Student: The target is a DUF2489 domain-containing protein: MTEPHWTTYLAALLTPTIAVFGASIAYHQWRTAQNKLKLDLFERRLSIYEAARDYLASVLTSGKTSQEAELKFLSGTRGAKWLFDDAIVQYLDNVLWHKICELGCIQSELEGLPAGEERSRNVHASADIRKWMVEQTSVLDKKFSPYLSLRH

The starting design is a 65-residue minibinder: GPREIIREVVTETIIATEIAIIIIQYADPEDEEVIEAAETLSEITTIISIIIIKGAIEEEVEEAQ

Predicted starting complex, target first:
Amino acid sequence: MTEPHWTTYLAALLTPTIAVFGASIAYHQWRTAQNKLKLDLFERRLSIYEAARDYLASVLTSGKTSQEAELKFLSGTRGAKWLFDDAIVQYLDNVLWHKICELGCIQSELEGLPAGEERSRNVHASADIRKWMVEQTSVLDKKFSPYLSLRH
Amino acid sequence: GPREIIREVVTETIIATEIAIIIIQYADPEDEEVIEAAETLSEITTIISIIIIKGAIEEEVEEAQ
């Protein structure tokens, strides 16, 4: 074979053209799969945020905590260790949860207290925790904000 | 009463935060001014809400004494 045909040149060009086209399709499929994973992760992270926010809202609107609200918080935030860094998990499990338990104890003690100095202390302690919980709506937003954006 | 005020403010704050999340999630990534505006509005709304709710809690404590 001493002379290349024009069909040889076309065949040589088709192979890299098909490879580029196939790589483009594979890249688009890979991008679509990555975007779906990001959306699934956002929804799971949003669910954790909403569980904590909903607990705070329930206490603020009702003025008290309940076992139902406390159990919903625990079950709704249980997966946080798989979705967030340690700082958020420590905040939910230790900082916020301890205050929830403290409020529950104060609320239970108030049911058995007659009017007097001890009752007044417990009423003010409950109010202090509830005022702290109001502030936690801002703290919660700031802590979760980096995780609730598909851009970050 | 104070409890009704708290309910209204909590509801308004939740709605404002959800609107901000939607704006940030769907905004053009290169449009940093829109994202920053949504975050700032949400922060201001939250600060005002905290002040109002704390005042209402103090009113509840006075009624309970």

How does it sit on the target?

Tutor: Every structure and binding effect here is a model prediction, not an experimental finding. The binder lays two helices against the target. On the first, I6 and V10 meet target L60, and E18 forms a salt bridge with target R53. On the second, I50 and I53 cover target V134, while K54, E58 and E60 pair with target E135, K131 and R130.

Student: What does A27→E do to the binder?

Tutor: A27 is a loop residue with no steady target contact. The candidate scores far below the starting design and has no reliable placement. The loop may not accommodate a larger side chain.

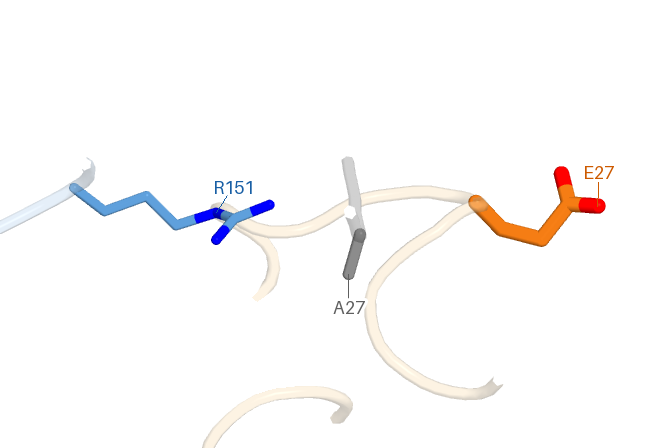
A27→E overlaid on the earlier pose near target R151, with the old side chain gray, the new one orange and target residues blue. The close-ups each come from a single predicted structure, whose polar contacts are dashed; the text goes by what most predictions agree on, which may be fewer bonds.

Student: And E18→P/E60→R?

Tutor: These glutamates pair with target R53 and R130. Replacing both is predicted to be strongly deleterious, and no clear binding mode emerges. Proline may disrupt the first helix and arginine may repel target R130, but their effects can't be separated.

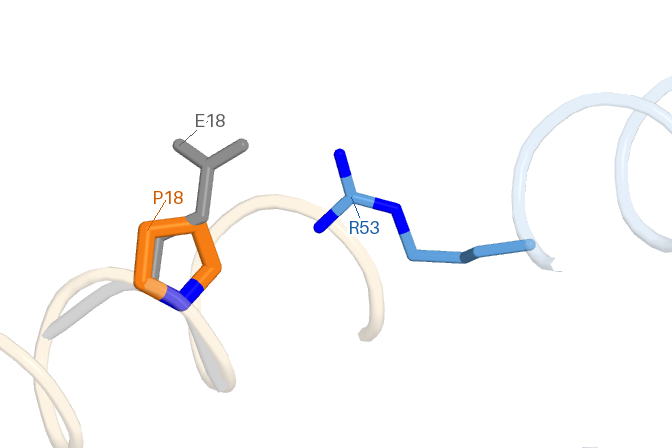
E18→P overlaid on the earlier pose beside target R53.

Student: What about R3→S/I50→V?

Tutor: R3 hydrogen-bonds to the backbone of target S62, and I50 rests on target V134 and E135. This candidate is expected to be a weaker binder. Its placement is uncertain, though shorter side chains could fall short of both sites.

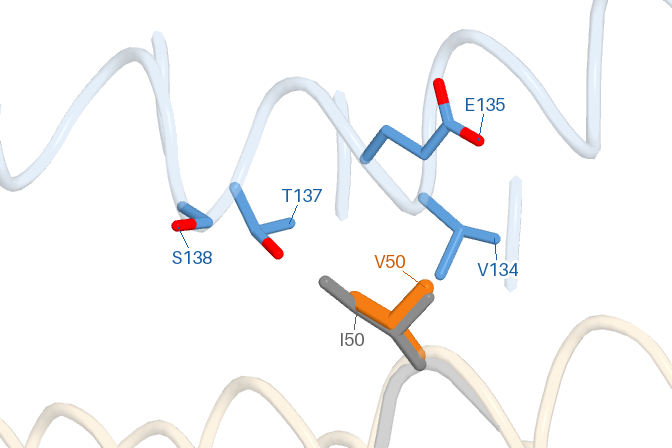
I50→V superimposed on the earlier pose near target V134 and E135.

Student: How does R3→N/I57→V fare?

Tutor: Along with R3 at target S62, it changes I57, which lies against target A127, R130 and K131. It scores below the starting design, with no dependable pose. A lost hydrogen bond or thinner packing could be responsible.

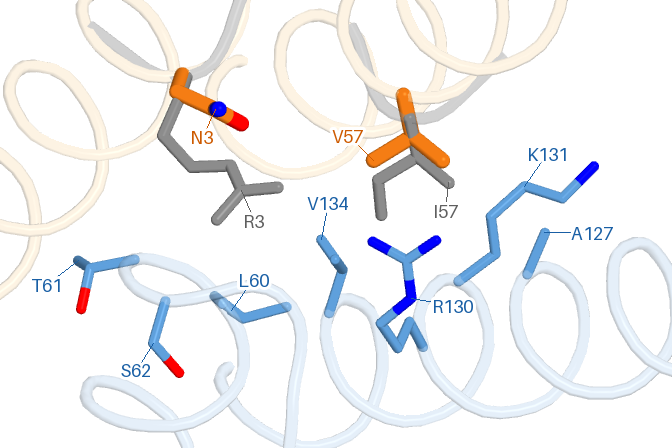
R3→N/I57→V on the earlier pose, with target S62, A127, R130 and K131.

Student: And Q25→R/E60→H?

Tutor: Q25 touches target F42, and E60 pairs with target R130. The combination is predicted to be deleterious and leaves the binding mode unresolved. Histidine, being mostly uncharged, probably gives up the salt bridge, although the arginine may also contribute.

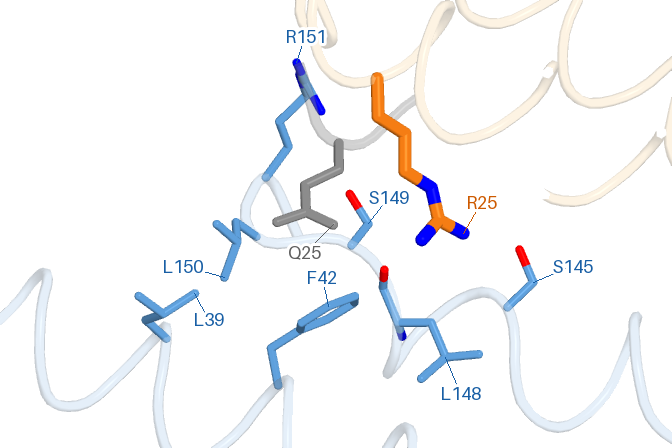
Q25→R overlaid on the earlier pose near target F42 and R151.

Student: What happens with E39→D?

Tutor: E39, on the second helix, has no lasting target contact. The candidate scores above the starting design and becomes the parent sequence, on which further substitutions are made. D39 lies against target R151 and hydrogen-bonds to its backbone, while binder E32 gains a salt bridge to that arginine. The shorter side chain seems to position the same charge better.

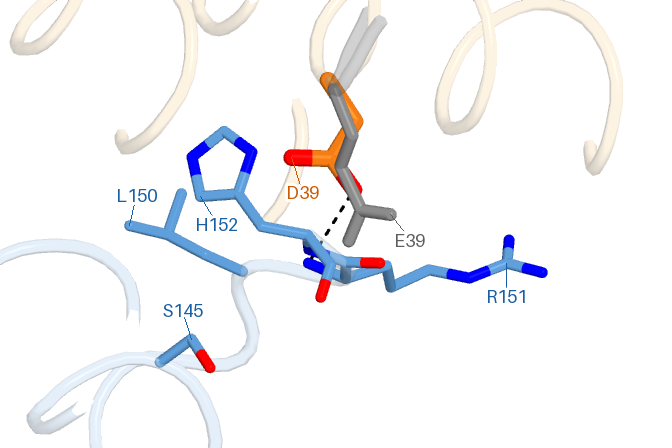
E39→D with target L150, R151 and H152.

Student: What about I6→A?

Tutor: I6 sits against target L60. This is expected to be a much weaker binder than the parent sequence. It can't be placed reliably, perhaps because alanine is too small to cover the leucine.

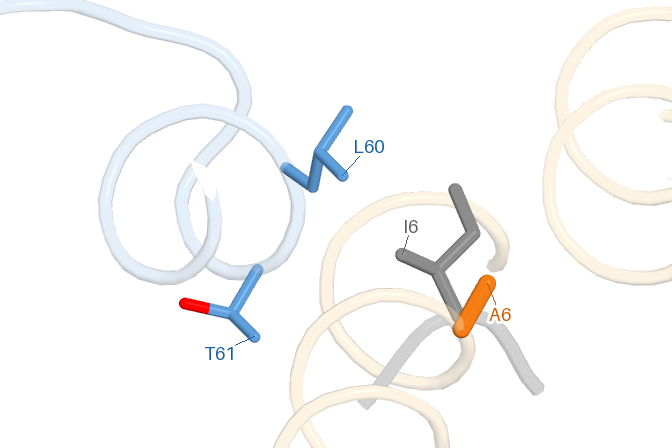
I6→A superimposed on the earlier pose beside target L60 and T61.

Student: And A16→V/I19→G?

Tutor: Both lie on the first helix, without steady target contacts. The candidate scores far above the parent sequence and replaces it. V16 meets target I18 and F21, and G19 grazes target I25. Binder I21 and I22 also gain contacts with target Y49 and Q29, respectively. Valine may supply hydrophobic surface while glycine makes room for the target's N-terminal region, but neither can be credited alone.

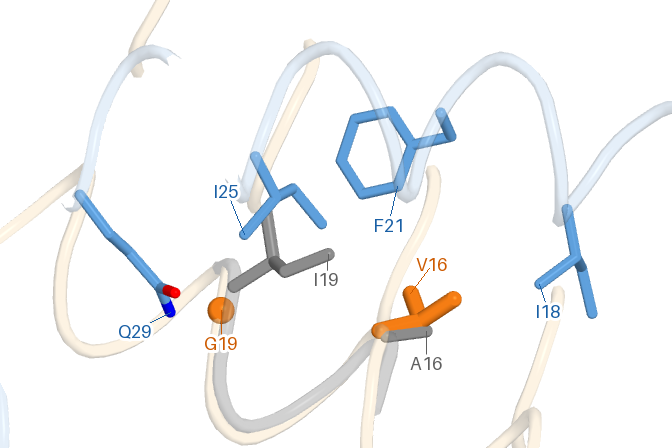
A16→V/I19→G with target I18, F21, I25 and Q29, the old binder overlaid on the new pose.

Student: How does I6→V compare?

Tutor: Again the isoleucine on target L60 changes, and the substitution is predicted to be neutral, so I6 stays. V6 only brushes that leucine and binder V10 loses it, but binder I53 picks it up. The interface apparently absorbs a small trim more easily than a cut to alanine.

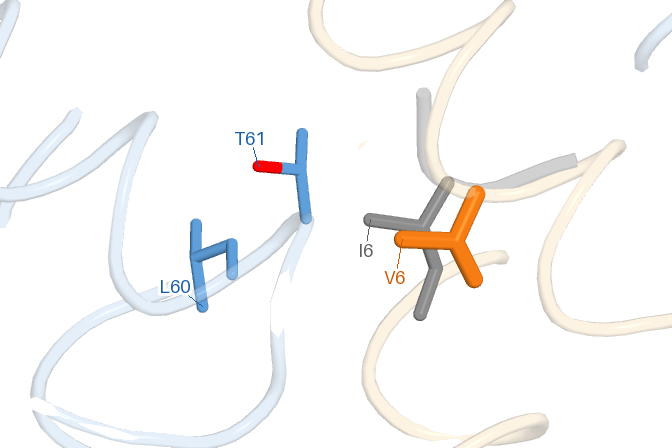
I6→V beside target L60 and T61.

Student: What does V16→N do?

Tutor: V16 rests on target I18 and F21. Asparagine is predicted to be strongly deleterious, and no trustworthy pose results. A polar amide probably suits this hydrophobic patch poorly, since it would shed water without gaining hydrogen-bond partners.

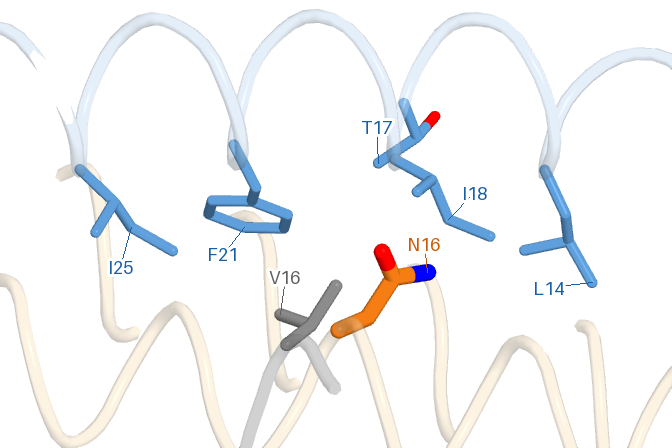
V16→N with target I18, F21 and I25.

Student: And I24→S/I35→M?

Tutor: I24 contacts target S149 and L150, and I35 contacts target R151. A weaker binder is expected. S24 hydrogen-bonds to the backbone of target L148 and S149, but M35 scarcely reaches target R151, and binder I23 and I50 lose contact with target I25 and E135. The new bonds seem not to repay the lost packing.

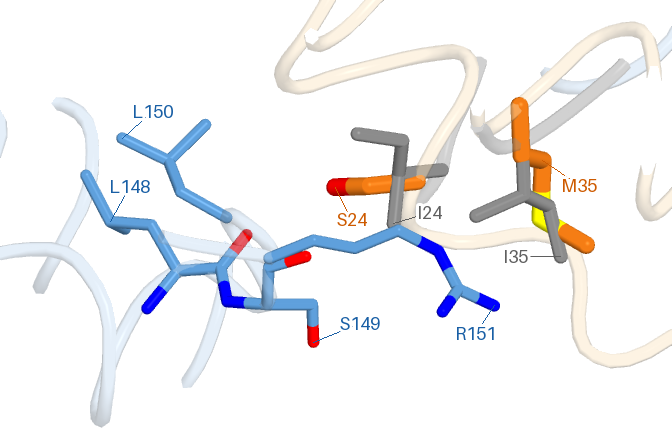
I24→S/I35→M alongside target L148, S149, L150 and R151.

Student: What about E43→Y?

Tutor: Binder E43 leans on target H152. The candidate scores about level with the parent sequence and isn't kept. Tyrosine touches the same histidine, suggesting that this contact doesn't need a negative charge.

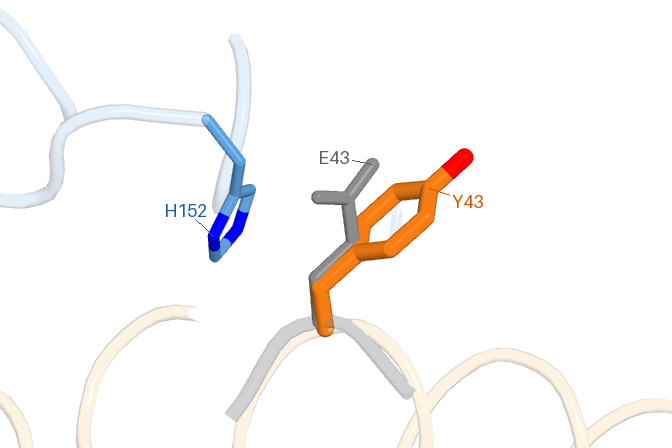
E43→Y next to target H152.

Student: How does I14→Q fare?

Tutor: I14 lies against target R53. The substitution is predicted to be neutral and isn't carried forward. Glutamine keeps that contact and hydrogen-bonds to target D54, while binder I5 meets target T7 and T8, and binder E59 meets target H5. These added contacts don't explain the unchanged result.

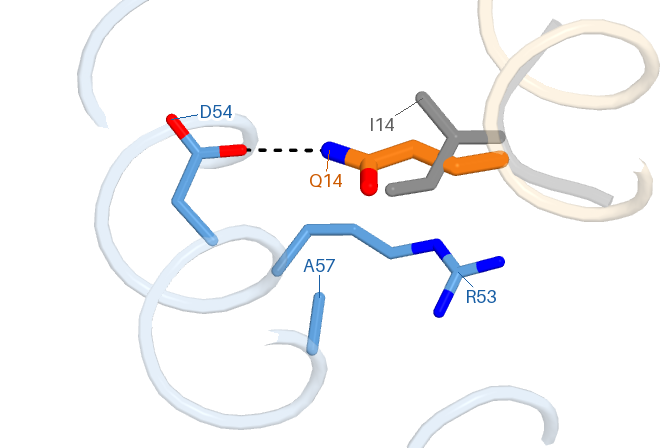
I14→Q with target R53, D54 and A57.

Student: And A27→I?

Tutor: The loop alanine still has no steady partner on the target. This candidate scores far below the parent sequence. I27 finds no partner either; binder Y26 gains target L39, and binder I22 loses target Q29. The contacts explain little, but the similar result with glutamate suggests that the loop needs a small residue.

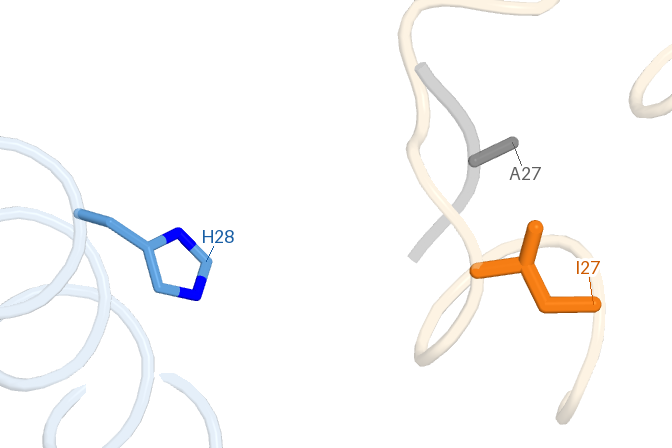
A27→I near target H28.

Student: What happens with E59→L?

Tutor: E59, on the second helix, only skims target H5 and T7. The candidate is expected to be a much weaker binder, and its placement is unclear. Such faint contacts don't account for so large an effect.

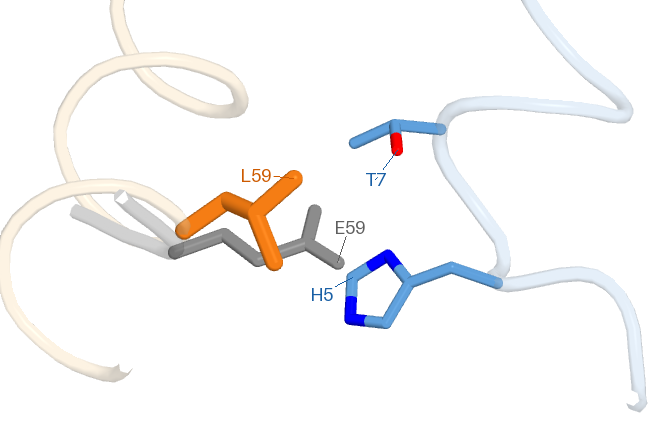
E59→L overlaid on the earlier pose near target H5 and T7.

Student: What about V16→A/T17→N?

Tutor: V16 covers target I18 and F21, while T17 lightly touches target Y49, R53 and D141. The pair is predicted to be strongly deleterious. N17 hydrogen-bonds to target D141, but A16 merely grazes target I18, and binder I21 and I22 lose target L46 and Q29. Reduced hydrophobic packing is a plausible cause, though either substitution could contribute.

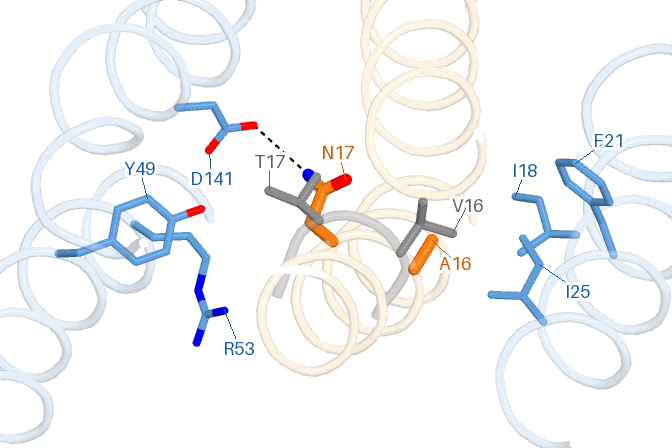
V16→A/T17→N with target I18, F21, Y49, R53 and D141.

Student: And E18→R/Q25→M?

Tutor: Binder E18 now touches target E50, close to the like charges of both that residue and target D54. Q25 rests on target F42. The candidate scores below the parent sequence. R18 forms a salt bridge with target E50, and M25 contacts target F42 and L150, but binder V16 and I22 lose target I18 and Q29. Those losses may outweigh the improved charge pairing.

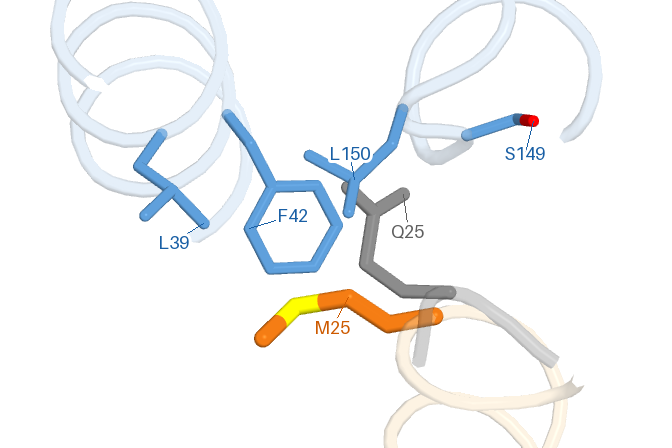
Q25→M among target L39, F42, S149 and L150.

Student: How does E18→Y compare?

Tutor: It replaces the same glutamate beside target E50 and D54. The substitution is predicted to be beneficial and is kept. Y18 lies against target Y49, E50 and R53 and hydrogen-bonds to target D54. Binder I14 also gains target A57, and D39 adds a backbone hydrogen bond with target H152. Tyrosine probably relieves charge repulsion while offering a broad ring and a hydroxyl group.

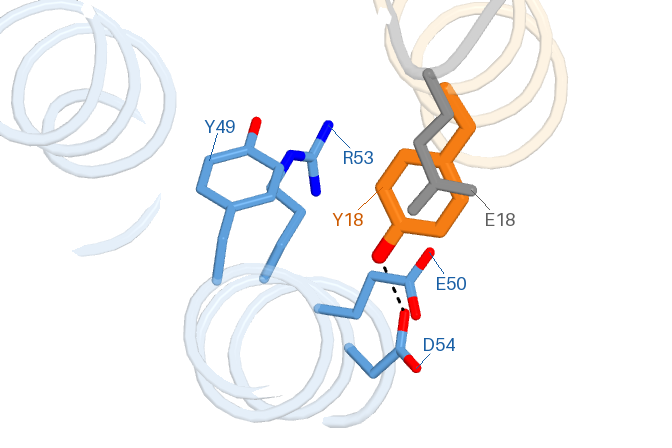
E18→Y with target Y49, E50, R53 and D54.

Student: Which design comes out best overall?

Tutor: The one carrying A16→V/E18→Y/I19→G/E39→D, which scores far above the starting design and has a confidently predicted interface: GPREIIREVVTETIIVTYGAIIIIQYADPEDEEVIEAADTLSEITTIISIIIIKGAIEEEVEEAQ

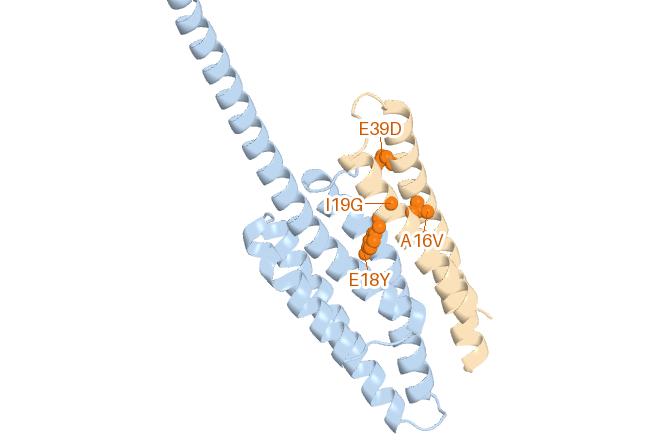
The whole final complex, with the target pale blue, the binder pale orange and side chains that differ from the start as orange spheres.

Student: So what does this target want from a binder?

Tutor: On the binder's first helix, the predictions favor isoleucine or valine at position 6 for target L60, and valine at 16 for target I18 and F21, together with glycine at 19. At 18 they favor tyrosine over glutamate beside target E50 and D54. Binder I21 adds hydrophobic packing against target F42, L46, Y49 and L150.

On the second helix, they favor a short aspartate at 39 for the backbone of target R151 and H152. The best design also retains I50, I53 and I57 against the target helix bearing K131 and V134, flanked by salt bridges from binder K54, E58 and E60, although none of these is tested alone. Binder positions 14 and 43 show some tolerance.

The predictions argue against alanine at 6, asparagine at 16, larger residues at 27 and leucine at 59. They also caution against adding a hydrogen bond or salt bridge at the expense of existing packing.